Fitting a minibinder to a helix-turn-helix protein

The site in question mixes charged side chains of both signs with a few leucines. A binder must cover those greasy atoms without stranding a charge, since a charged group that loses its water needs a partner in return. The target is a helix-turn-helix domain-containing protein from an uncultured Cohaesibacter species, and the binder has 93 residues. Every structure and effect described here is a prediction, and none rests on a binding measurement.

Target sequence: MTNDHPVRAYRKKHDLSSREAGRLFGCAGSTIDRLEQEGRAPSPELMQRMIDVSDGELLPNDFYKLPKPSNQTAA

Starting binder: RVKEIEEKYKRKIKKAKSADEVIELLRRLQEEVKGLPEKDKSRILIKIAFVVADELSPEEKKKLLKIAKEKLKKSKDKPSRKFLKQLISLLSQ

The binder meets the target with helices 3 and 5. On helix 3, R43, K47 and D54 form salt bridges with the target's D15, E20 and R23, respectively, while I46 touches target L16 and F50 lies against E20 and R23. On helix 5, K82 and K85 face the target's acidic D52, D55 and E57, and Q86, S89 and L90 gather around target L24. Mutations always refer to the binder. Each mutant is compared with the parent, the best design up to that point, and replaces it only by ranking higher.

The first mutant, R43→K with F50→A and L90→H, ranks far lower than the parent. It cannot be placed reliably on the target, so we must reason from the old contacts. Lysine keeps the charge that faces target D15, but alanine removes the ring lying along E20 and R23, and histidine brings a polar group to L24. Lost nonpolar contact is a plausible cause, though the mutations cannot be separated.

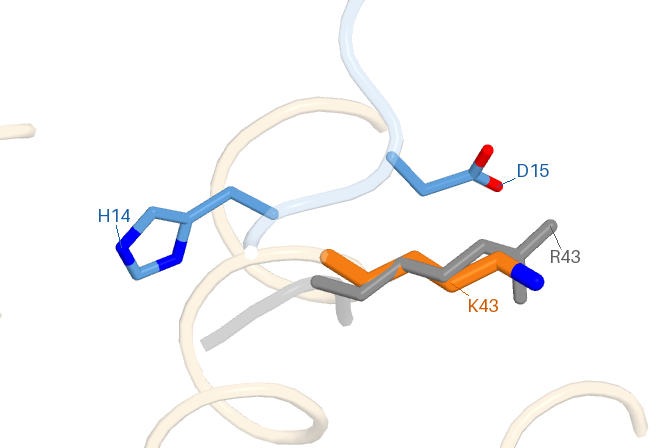
R43→K near target H14 and D15, with the mutant laid onto the parent's pose; in the close-ups, old side chains are gray, new ones orange and target residues blue. Here and below, any dashes link polar atoms that lie close in one sampled model; the text goes by what most predictions agree on, which may be fewer bonds.

With D54→N and S89→A, the rank is essentially unchanged. The salt bridge to target R23 becomes a hydrogen bond, and alanine, lacking serine's hydroxyl, loses the bond to the backbone of target L24 and only grazes L24 and V53. Neither original interaction seems indispensable, but the parent stays.

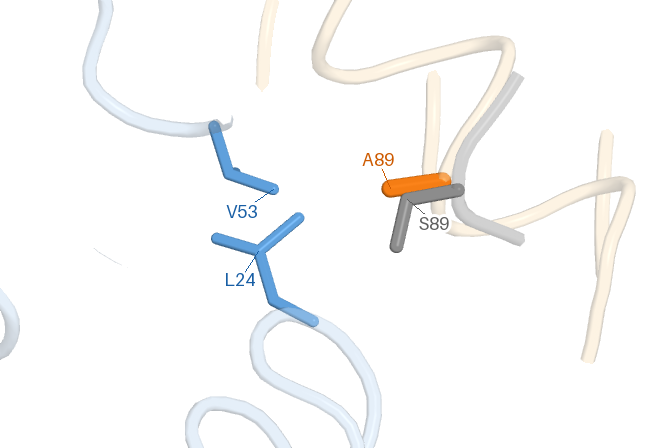
S89→A beside target L24 and V53.

Combining R43→A, K47→Q and L90→I gives a mutant that ranks higher. The salt bridges to target D15 and E20 both disappear: A43 has no lasting contact, and Q47 merely brushes L16 and E20. I90 keeps nonpolar contact with target L24. These losses do not explain the gain, although exposed salt bridges often contribute little because water competes for both partners. All three mutations carry forward.

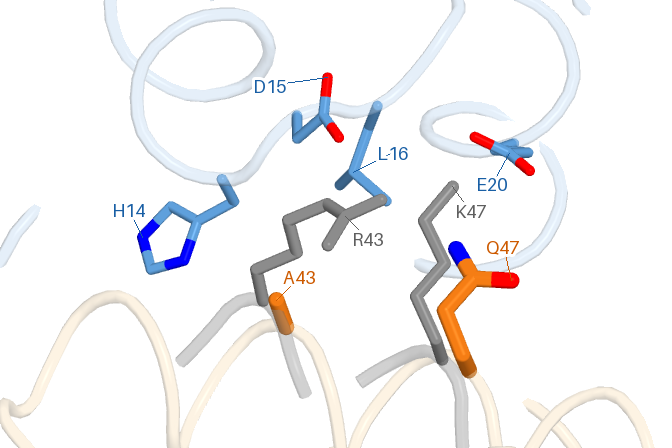
K47→Q and R43→A with target H14, D15, L16 and E20.

F50→Q together with K82→Y ranks far lower, and no dependable complex emerges. Glutamine puts a polar amide where the ring covered the hydrocarbon stems of target E20 and R23. Tyrosine cannot reproduce the salt bridge from K82 to target E57. Either change could be responsible.

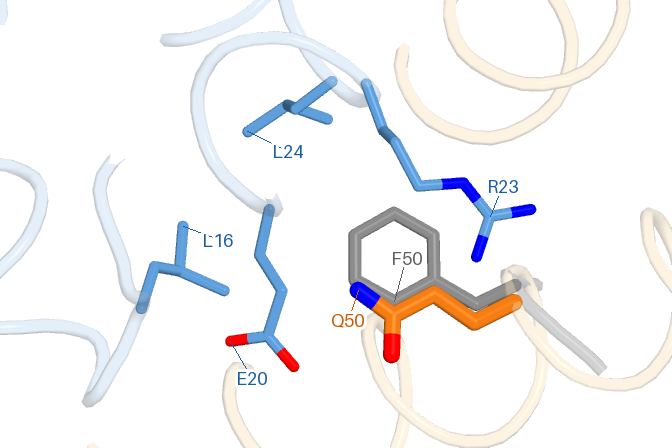
F50→Q among target L16, E20, R23 and L24, with the mutant laid onto the parent's pose.

The mutant carrying F50→M, K82→R and S89→F ranks lower, and its position on the target is uncertain. Methionine stays nonpolar and arginine stays positive, so the least conservative change is at 89. A phenyl ring may not fit where a small serine reached the backbone of target L24.

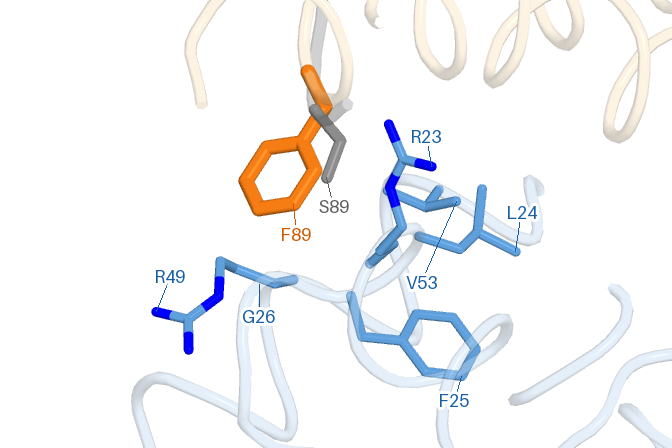
S89→F with target R23, L24, F25, G26, R49 and V53.

A far lower rank follows from F50→S and A53→E, again without a trustworthy pose. Binder A53 lightly touched target R23, so a glutamate there could in principle form a salt bridge. Any such benefit is probably outweighed by shrinking F50 to a small polar residue, though the glutamate may itself be unwelcome.

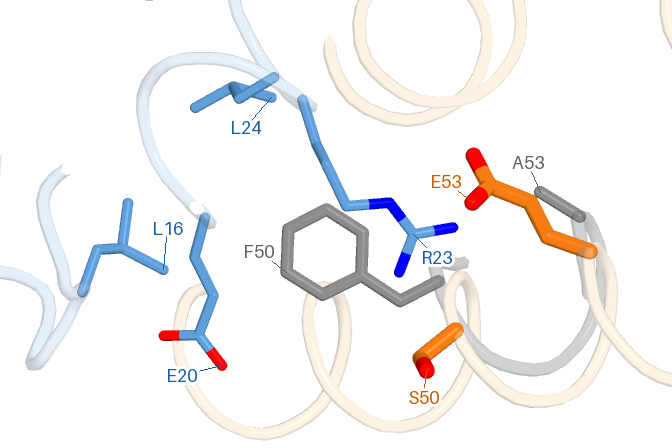
F50→S and A53→E near target L16, E20, R23 and L24, with the mutant laid onto the parent's pose.

Q47→E paired with K85→H ranks far lower. The binding geometry is unresolved, but the charges suggest a reason. Glutamate brings a negative charge close to target E20, while histidine, shorter than lysine and mostly neutral, is a poor substitute in the salt bridge to target D55.

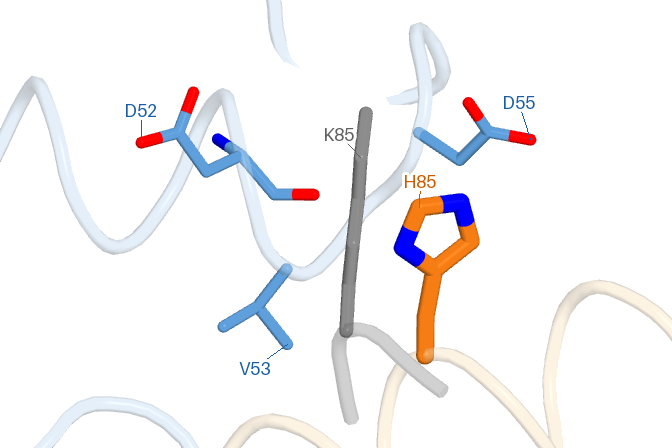
K85→H beside target D52, V53 and D55.

Next come S89→I and Q93→S, which rank far lower and leave the binder with no convincing placement. The branched isoleucine cannot hydrogen-bond to the backbone of target L24, and the shorter residue at 93 may no longer reach target G26. Since alanine at 89 also lacked that bond and was tolerated, bulk is the likelier difficulty there.

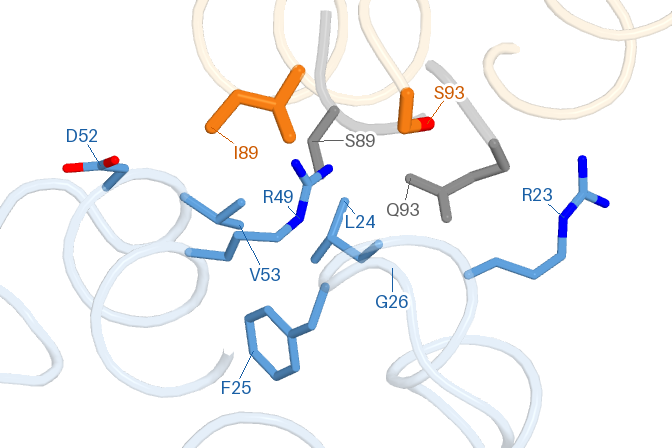
S89→I and Q93→S with target R23, L24, F25, G26, R49, D52 and V53.

For K82→A with K85→R, the rank is about level with the parent's. A82 gives up the salt bridge to target E57, while R85 keeps the one to D55 and also lies against that residue. The acidic patch can apparently do without a charge at 82, at least with arginine at 85. Neither mutation is kept.

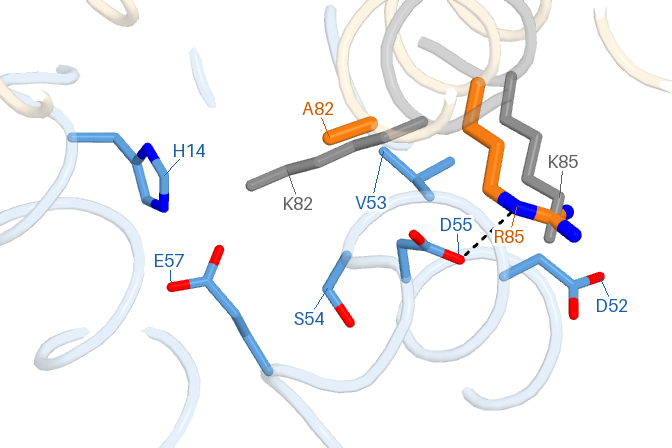
K85→R and K82→A with target H14, D52, V53, S54, D55 and E57.

Q86→S and I90→L together rank higher and become part of the parent. The restored leucine touches target R23 as well as L24, whereas the small serine only skims L24 and V53. Helix 3 changes its contacts too: K39 meets target K13, I46 meets H14, and Q47 hydrogen-bonds to the backbone of D15. Some others fade, including a hydrogen bond from binder S42 to target H14. The binder may be settling into a slightly different seat, for which neither mutation can take sole credit.

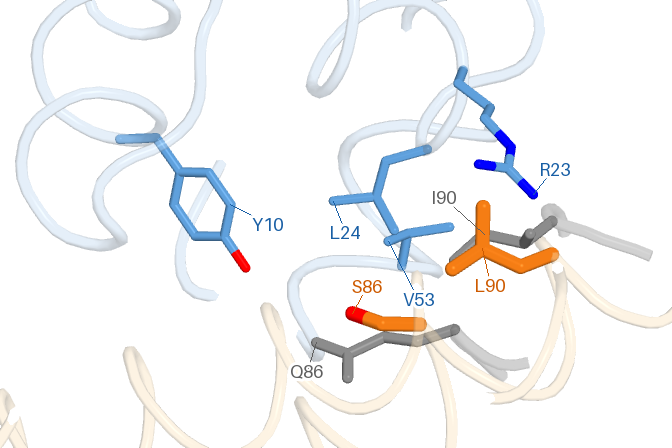
I90→L and Q86→S with target Y10, R23, L24 and V53.

F50→L, made alone, ranks higher. Leucine loses the ring's contact with target L16 but still lies against E20, R23 and L24. Meanwhile binder I46 and S86 both close onto target L24, and Q47 gains a hydrogen bond to E20. Aromaticity is therefore unnecessary here, and a more compact hydrophobic side chain seems to let its neighbours fit better. L50 carries forward.

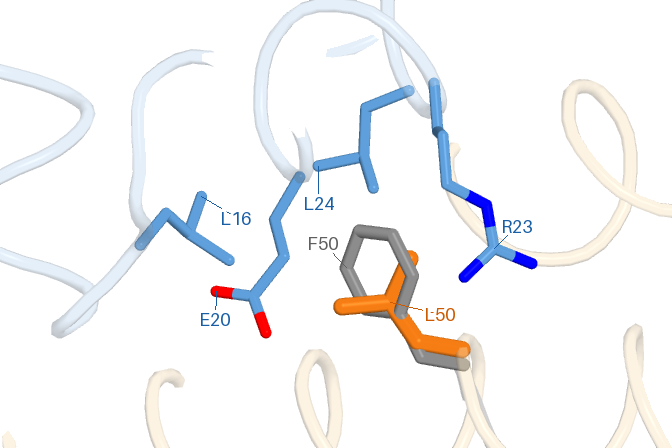
F50→L among target L16, E20, R23 and L24.

A43→K leaves the rank about where it was. Lysine extends alanine's contact with target H14 to D15, without forming a salt bridge. Q47 gains a hydrogen bond to the backbone of H14 but loses the one to E20, and S86 slips off L24. The gains and losses may simply cancel, and the parent keeps A43.

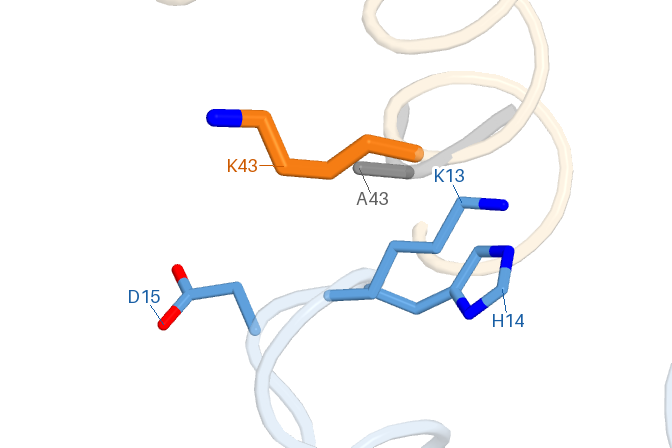
A43→K beside target K13, H14 and D15.

Two tyrosines, Q47→Y and S86→Y, give a far lower rank and no reliable pose. Q47 had been hydrogen-bonding to target E20 and the backbone of D15, which a rigid ring may be unable to do. At 86, tyrosine could crowd target L24, where serine had fitted closely.

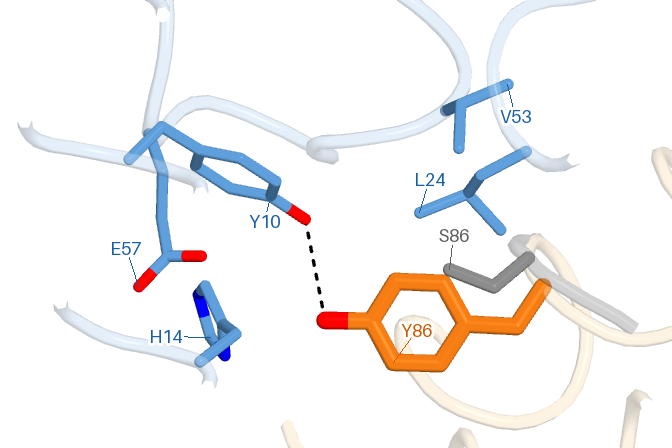
S86→Y with target Y10, H14, L24, V53 and E57.

The combination K39→D, A43→K and Q47→R ranks higher. Position 39 had set a lysine against target K13, and aspartate turns that like-charge encounter into a salt bridge. R47 keeps the hydrogen bond to the backbone of D15 and forms a salt bridge with E20. K43 rests against H14, and S86 loses its contact with L24. Because A43→K alone made little difference, the new charge pairs are the likelier source of the gain. All three mutations are retained.

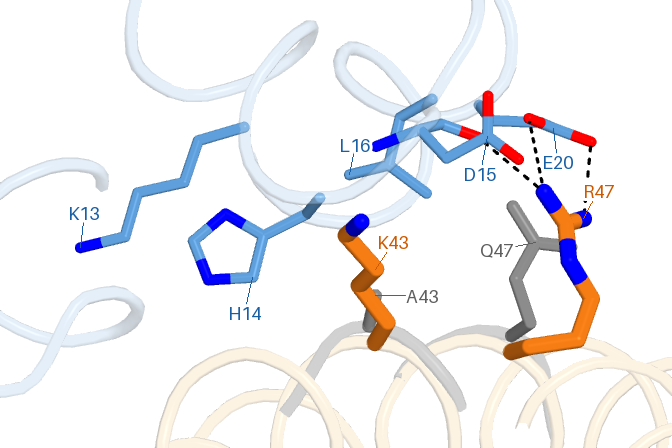
Q47→R and A43→K with target K13, H14, D15, L16 and E20.

L36→M with L45→Y ranks lower. Neither position, in a loop and on helix 3 respectively, touches the target consistently before or after. Binder L50 loses contact with target L24, although D39 and K85 gain contact with K13 and D52. The effect is presumably indirect, perhaps through the binder's own packing.

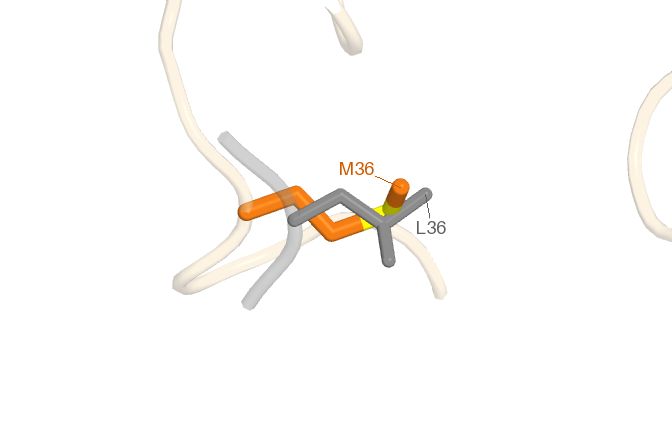
L36→M, with no target residue close enough to be drawn.

On its own, F83→L ranks lower. This helix 5 residue makes no steady contact with the target in either form, but its neighbour K82 loses a hydrogen bond to target H14. The ring may help hold the helix in place.

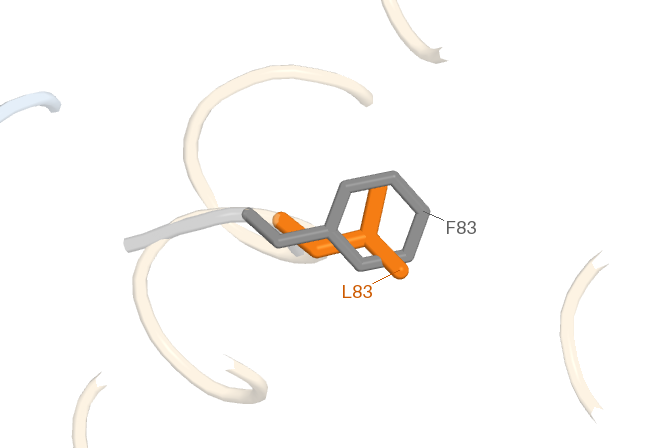
F83→L, with no target residue near enough to show.

R1→S with L36→M ranks higher, and both are kept. These loop residues have no persistent contact with the target, so the interface does not explain the gain. Sharing L36→M with the earlier, lower-ranking pair casts suspicion on L45→Y, but does not establish which mutation helps here.

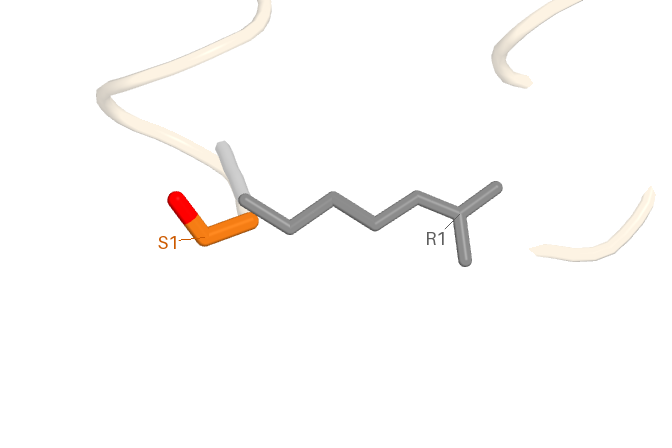
R1→S, with no target residue within drawing range.

That mutant is the best design overall. It ranks far higher than the start, and its interface is predicted with confidence. Its net changes are R1→S, L36→M, K39→D, R43→K, K47→R, F50→L and Q86→S.

Final binder: SVKEIEEKYKRKIKKAKSADEVIELLRRLQEEVKGMPEDDKSKILIRIALVVADELSPEEKKKLLKIAKEKLKKSKDKPSRKFLKSLISLLSQ

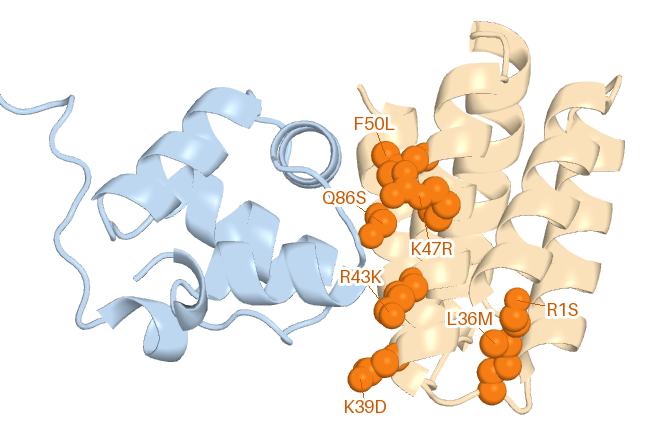
The whole final complex, with the target pale blue, the binder pale orange and side chains that differ from the start as orange spheres.

The predictions favor a compact nonpolar centre around target L24 and the stems of E20 and R23, supplied by binder I46, L50 and L90. The evidence is clearest at 50, where leucine alone improves on phenylalanine, and every mutant with a small or polar residue there ranks far lower. Small side chains appear to suit 86 and 89, with S89 bonding to the backbone of target L24.

Around that centre, the predictions favor matched charges: an acid at 39 for target K13, arginine at 47 for E20, and a long basic residue at 85 for D52 and D55, joined in the final model by K78, R81 and K82 along the acidic patch. Position 43 is permissive, and the charges at 54 and 82 seem negotiable. The features to avoid, all inferred from combined mutations, are an acid or tyrosine at 47, histidine at 85, a ring at 86 and bulk at 89. Away from the contact surface, the predictions favor keeping F83 and probably L45.